# Interface edits in a minibinder against a pentatricopeptide repeat protein

The starting design is a 63-residue helical minibinder, modelled with its second and third helices and its C-terminal loop against a mostly helical surface of a pentatricopeptide repeat-containing protein from Polarella glacialis.

Target: MLEVRVVPNEITDNAAISACEKGSQVQWQLALNSVRLMPDVRLVPNEITYSAAISSCGKGGQWQLALNLLSLMPAVRLVPNEITYIVAVSACENGGQWQLALSLLSLMPDVRVVPNVITYNAPISACKKAGQWQLALDLLSHMPAARVVPNEITYNAAISACEQSYEIERGLQLLWESKERGGSLSVGLTE

Starting design: MSFEELYDEIDGEDPRTVFRIIVDAYDDAVENGDSDEAIDELIDFAIDYFFRKYGLPDPRRRF

Folding the sequences together gives this model.
């Protein structure tokens, strides 16, 4: 008997599509329910399943649930990957949890996951929102050593931190650096 | 916001308030997806303003 084995994946995909249409609050509940129902249909959740559920929980403001899902991955023999950490630090940012966002970033080398600009921007933004201006600027200063190139979002957060800490000269330098790094700004070249 | 509106807002304000107003305008320009040219003009305005008004170093000139 041939059976199409994409039905449980379609259930997961349908839940994600339905949640996007209905907003963040519904999205995380559907994603969580999809993960909980997968064993009942003899499907094994994978890294993509957990990352989608973590992302949905974070967007729904459920940062504790997002981190609980992350912490459960080893128990089901899943290894969190780069995308998993991206959505987990974003959940911490959305939940105002700057200390947890920093903890996740600092753990990434220990589990051999390479940080990127997104995994730096989320803790930086969380620090800025929490009034931790020096910590946000310290994170920016560490990005070159980690071989991570700041982007516009990174500079925006750091410039705001300079404004809040009354570091006008440093803020002007960062504004200028953000302009230099956007060096493809004028495309008025005749070609 | 136009530079005329910006200049009217910062006129007579202390340097910390001026910087806050400029960073708010920068944040708005980035959030609204303003052109790179518009953002560059704002940055140039801020550097020139603080150099001329308060003598702060101009990062473009390395003086």
């Amino acid at each position: 008997m041939l059976e199409v084995r994409v039905v449980p994946n379609e259930i997961t995909d349908n839940a994600a599509i339905s949640a996007c249409e209905k907003g963040s609050q519904v999205q995380w509940q559907l994603a969580l329910n999809s993960v909980r129902l997968m064993p009942d249909v003899r499907l094994v959740p994978n890294e993509i399943t957990y990352s989608a559920a973590i992302s949905s929980c974070g967007k729904g403001g459920q940062w504790q649930l997002a981190l609980n899902l992350l912490s459960l991955m080893p128990a089901v023999r899943l290894v969190p990957n780069e995308i998993t950490y991206i959505v987990a630090v974003s959940a911490c940012e959305n939940g105002g949890q700057w200390q947890l966002a920093l903890s996740l970033l600092s753990l990434m080398p220990d589990v051999r996951v390479v940080p990127n600009v997104i995994t730096y921007n989320a803790p930086i933004s969380a620090c800025k929102k929490a009034g931790q201006w020096q910590l946000a600027l310290d994170l920016l200063s560490h990005m070159p050593a980690a071989r991570v190139v700041p982007n516009e979002i990174t500079y925006n957060a750091a410039i705001s931190a300079c404004e809040q800490s009354y570091e006008i000269e440093r803020g002007l330098q960062l504004l200028w650096e953000s302009k230099e790094r956007g060096g493809s700004l004028s495309v008025g070249l005749t070609e | 916001m136009s530079f005329e509106e910006l200049y009217d807002e910062i006129d007579g304000e202390d340097p910390r308030t001026v910087f806050r107003i400029i960073v708010d305008a920068y944040d708005d320009a980035v959030e609204n997806g303003d052109s790179d040219e518009a953002i560059d003009e704002l940055i140039d305005f801020a550097i020139d303003y603080f150099f001329r008004k308060y003598g702060l170093p101009d990062p473009r000139r390395r003086f």

On binder helix 2, Phe19 rests against target Glu163, Ile168, Gly171 and Leu172. Helix 3 covers target Leu172, Leu175 and Trp176, and its Asp44 forms a salt bridge with target Lys179. Throughout, residues numbered up to 63 are the binder's, and those with three-digit numbers are the target's.

Each variant is built on and compared with the template, the best design so far. All structures and binding effects are computed rather than measured, and may be mistaken.

## R16F + P57R

R16F + P57R is predicted to weaken binding and is not kept. On helix 2, Phe16 gains contact with target Ile168 but cannot make arginine's hydrogen bond to Tyr166. In the loop, Pro57 rests on target Glu169, which Arg57 only grazes despite its opposite charge. Either loss could be responsible.

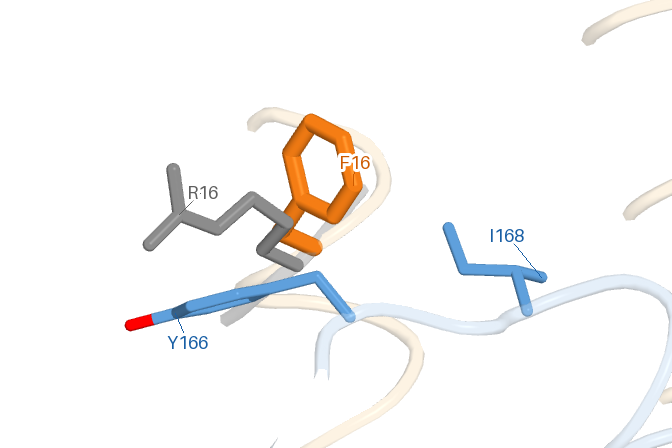
R16F beside target Tyr166 and Ile168, with the old side chain gray, the new one orange and target residues blue. The close-ups each come from a single predicted structure, whose polar contacts are dashed; the description keeps to bonds found in a majority of the models.

## R16Y + R20F + D40Y

The variant R16Y + R20F + D40Y ranks far worse, so the template stands. Aromatic rings replace three charged side chains that meet target Tyr166, Glu163 and Lys179, respectively. The variant cannot be placed reliably on the target, so its contacts offer no explanation.

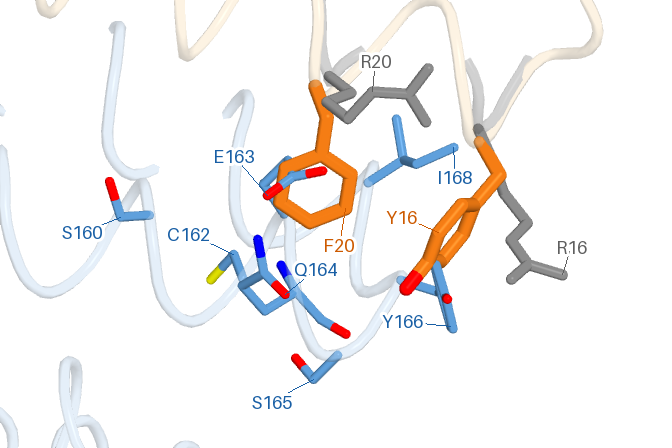
R16Y + R20F laid onto the template's pose, near target Glu163, Tyr166 and Ile168.

## F50T + L56F

With F50T + L56F, the design is less likely to bind, by the model, and the pair is dropped. Loop residue Phe56 adds contact with target Leu172, while Thr50 on helix 3 keeps Leu172 but loses Ile168. A small, polar threonine may cover this hydrophobic patch poorly, although the two effects are not separated.

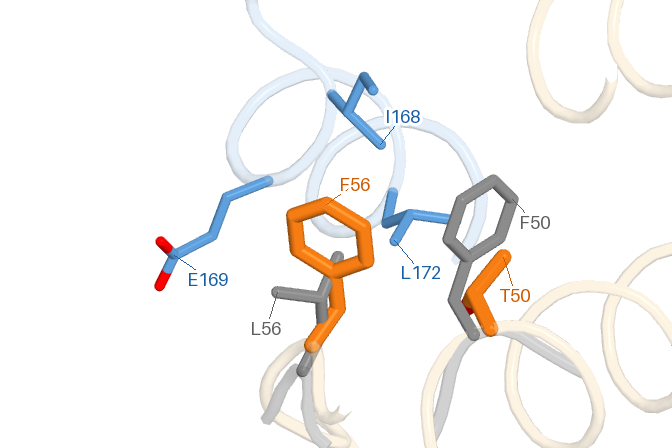
F50T + L56F with target Ile168, Glu169 and Leu172.

## R16H + V30I

R16H + V30I is predicted to strengthen binding and becomes the template. His16 gives up the hydrogen bond to target Tyr166 but lies against both Tyr166 and Ile168. Further along helix 2, the larger Ile30 settles against target Glu152, which valine hardly reaches. Added packing at either position may account for the gain.

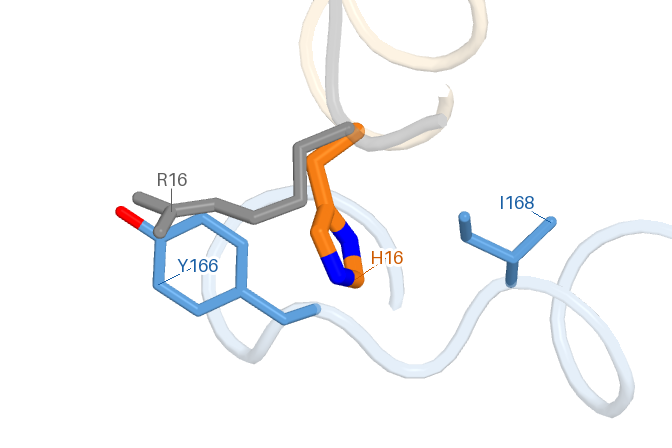
R16H beside target Tyr166 and Ile168.

## Y26E + D40Y

Y26E + D40Y ranks worse and is discarded. Tyr26 on helix 2 contacts target Ile159 and Leu175 and hydrogen-bonds to Ser178; Glu26 retains only Leu175. On helix 3, Tyr40 adds a hydrogen bond to target Lys179. Exchanging a ring for an acid beside nonpolar residues plausibly costs more than that bond returns, though Tyr40 may itself be unfavorable.

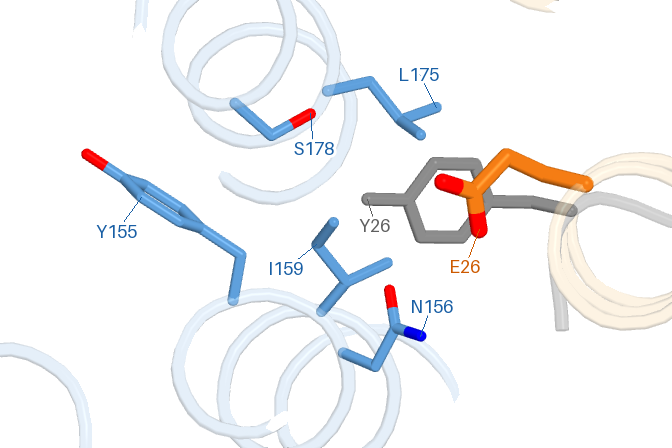
Y26E among target Asn156, Ile159, Leu175 and Ser178.

## R20K + E31F + L56F + F63Q

By the model, R20K + E31F + L56F + F63Q is more likely to bind, and all four edits carry forward. Phe56 extends the loop's contact from target Ile168 to Glu169 and Leu172, this time with Phe50 intact. Lys20 lies against target Glu163 as arginine does, and binder Asp27 gains packing against Asn156. Positions 31 and 63 make no lasting target contact before or after. Fuller coverage of the hydrophobic patch is a plausible cause, but no edit is isolated.

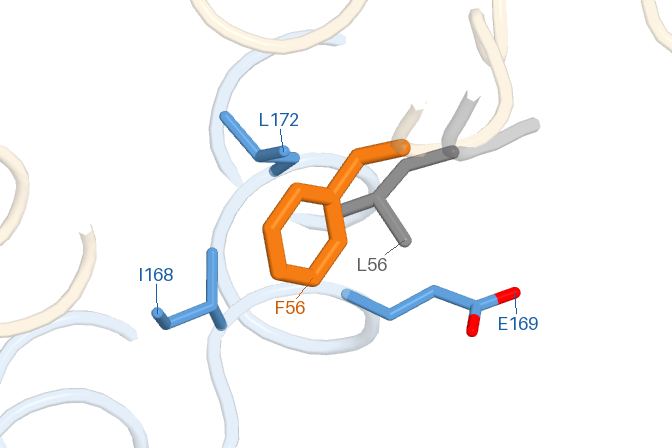
L56F with target Ile168, Glu169 and Leu172.

## I47L + F50M

I47L + F50M leaves predicted binding about the same, and the template is unchanged. On helix 3, Leu47 keeps target Trp176 and adds Leu172, whereas Met50 loses Ile168. Binder Arg60 also comes away from Trp176. The gains and losses in packing may offset one another.

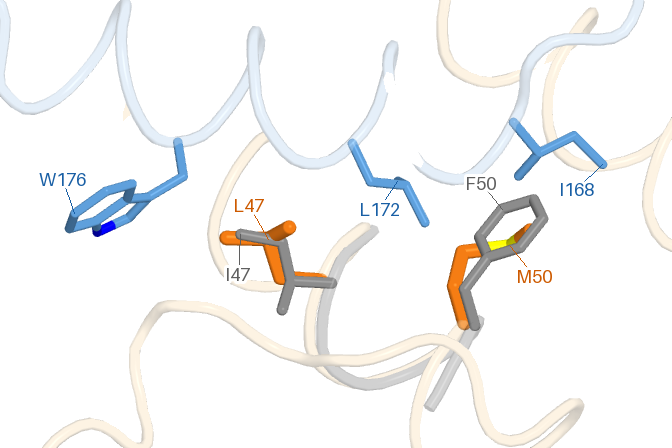
I47L + F50M beside target Ile168, Leu172 and Trp176.

## F19L + Y26K + D27E

F19L + Y26K + D27E ranks about level with the template and is not adopted. The smaller Leu19 loses target Gly171 and Leu172, and Glu27 loses aspartate's hydrogen bond to Asn156. Lys26 leaves target Ile159 and Leu175 but forms a salt bridge with Glu152 and hydrogen bonds to Asn156 and Ser178. These polar contacts may compensate for the packing lost along helix 2.

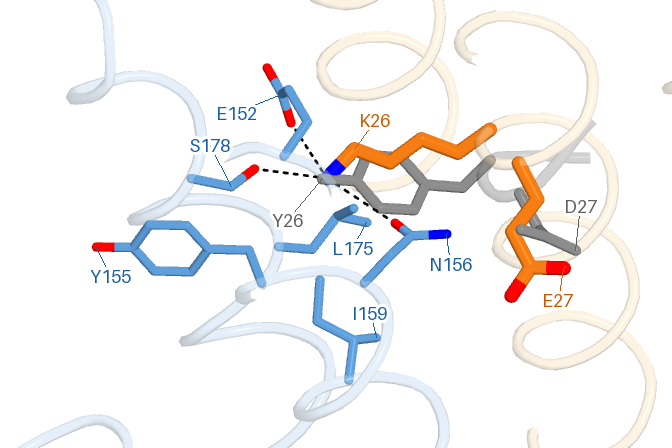
Y26K + D27E with target Glu152, Asn156, Ile159, Leu175 and Ser178.

## F19M + I43V + D44E

Weaker binding is predicted for F19M + I43V + D44E, which is set aside. Met19 loses target Leu172. On helix 3, Val43 keeps target Leu175 and Lys179 and adds Trp176, while Glu44 preserves the salt bridge. The contacts do not clearly explain the decline, since the Leu19 variant also loses Leu172 yet holds its rank.

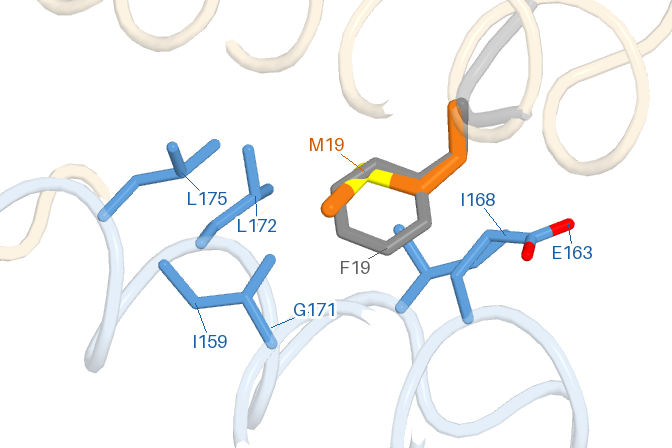
F19M among target Glu163, Ile168, Gly171 and Leu172.

## K20R + Y26F + I43W + F56L

K20R + Y26F + I43W + F56L is far less likely to bind, by the model, and the template stays. No dependable binding geometry emerges. Two edits restore starting residues, Phe26 removes the hydroxyl that bonds to target Ser178, and Trp43 puts a bulky ring where isoleucine fits against Leu175 and Lys179. Crowding at position 43 is a possible cause, but unconfirmed.

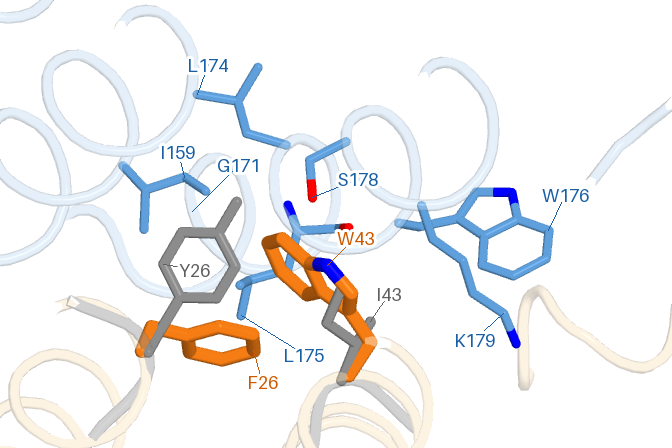
Y26F + I43W laid onto the template's pose, near target Ile159, Leu175, Ser178 and Lys179.

## F19W + D44E + P59A

F19W + D44E + P59A is predicted to weaken binding greatly and is not kept. Trp19 retains phenylalanine's partners and adds target Ile159 and Leu175, and Glu44 still pairs with Lys179. However, Ala59 in the loop loses target Trp176, and binder Asp27 loses packing against Asn156. The larger ring may strain the fit, or removing proline may loosen the loop. Glu44 cannot be cleared either, as both variants carrying it rank lower.

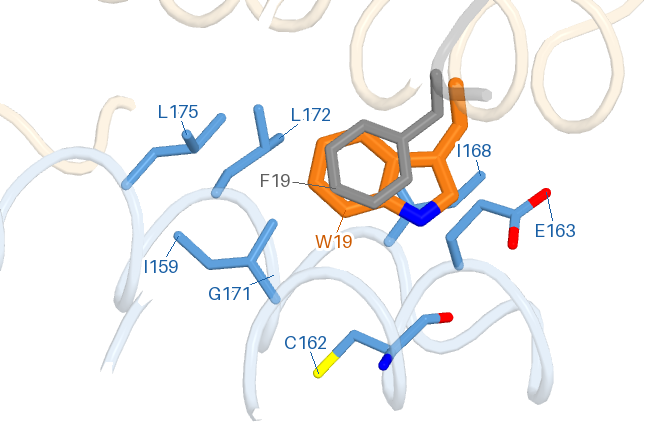
F19W among target Ile159, Glu163, Ile168, Leu172 and Leu175.

## Y26F + D27S + I47L

The variant Y26F + D27S + I47L ranks better and becomes the template. Phe26 stays against target Asn156, Ile159 and Leu175 without the hydrogen bond to Ser178, which suggests that bond is dispensable. Ser27 keeps the hydrogen bond to target Asn156 while removing a negative charge from a helix that faces several glutamates. Leu47 again adds target Leu172. The gain cannot be assigned to one edit.

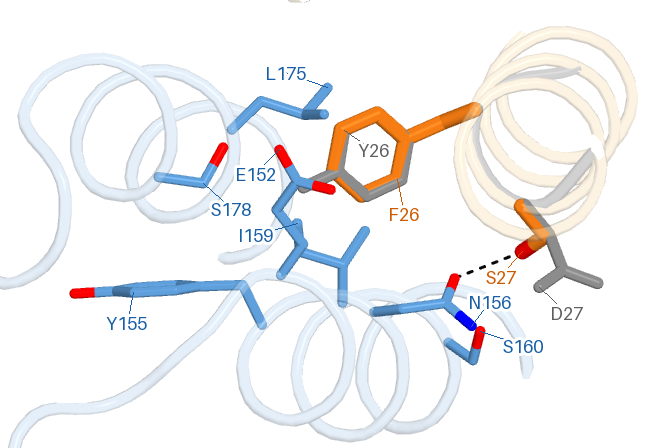
Y26F + D27S with target Asn156, Ile159, Leu175 and Ser178.

## E9R + D36S

Predicted binding is essentially unchanged by E9R + D36S, so the template remains. Position 9 on helix 1 has no stable target contact with either side chain. On helix 3, Ser36 removes an acid lying close to target Glu152 but gains no partner, suggesting that this repulsion costs little.

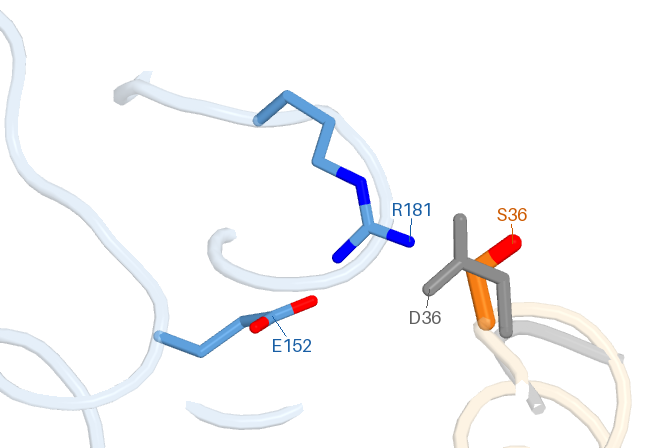
D36S near target Glu152 and Arg181.

## D36Y + F56R + R60I

D36Y + F56R + R60I ranks far worse and is discarded. Arg56 loses phenylalanine's hold on target Ile168, Glu169 and Leu172, and binder Leu47, Phe50 and Pro57 also lose contacts with that patch. Ile60 gives up only a marginal contact with target Trp176. Tyr36 meets target Glu152 and binder Asp40 gains a salt bridge to Lys179, but these do not compensate. Placing a charge at a largely hydrophobic contact probably disrupts the surrounding packing, although F56R is not tested alone.

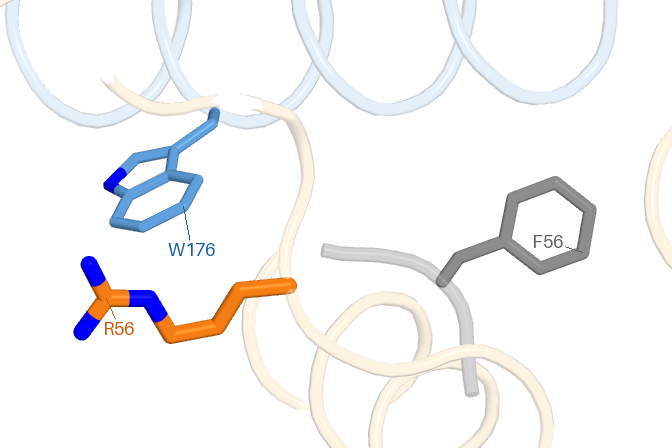
F56R with target Trp176, the template laid onto the variant's pose.

## D36E + L47I

D36E + L47I is about as likely to bind as the template, by the model, and is not adopted. Glu36 no longer sits close to target Glu152 and only brushes Gly182, Gly183 and Ser184. Ile47 keeps target Trp176 but loses Leu172, suggesting that leucine's extra contact matters little.

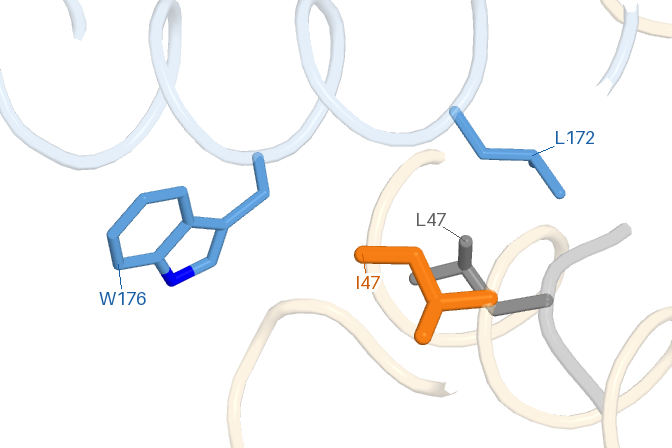
L47I beside target Leu172 and Trp176.

## The final design and what the target favors

The best design carries R16H + R20K + Y26F + D27S + V30I + E31F + I47L + L56F + F63Q. It ranks far better than the starting design, and its interface is predicted with confidence.

Final design: MSFEELYDEIDGEDPHTVFKIIVDAFSDAIFNGDSDEAIDELIDFALDYFFRKYGFPDPRRRQ

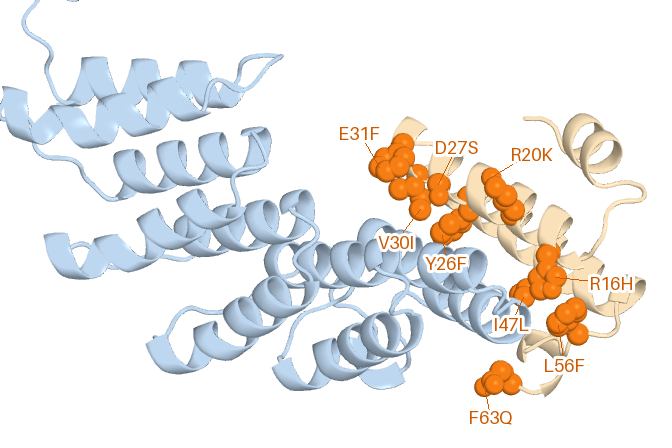
The final complex, with the target pale blue, the binder pale orange and side chains that differ from the start as orange spheres.

The predictions favor hydrophobic coverage of target Ile168 and Leu172, best supplied here by phenylalanines at binder positions 19, 50 and 56. Beside them, Phe26 and Ile43 cover target Leu175, while Pro59 and either leucine or isoleucine at 47 cover Trp176.

Around this core, the favored design places His16 against target Tyr166, Lys20 against Glu163, Val23 against Ile159 and Ile30 against Glu152. Short polar side chains complete the interface: Ser27 hydrogen-bonds to target Asn156, and Asp44 pairs with Lys179. Binder positions 9 and 36 appear tolerant of the polar replacements tried.

Because edits come in groups, the residues to avoid are inferred. The predictions disfavor variants with arginine at 56, threonine at 50, an acid at 26, tyrosine at 40, tryptophan at 19 or 43, or a replacement for the loop prolines at 57 and 59.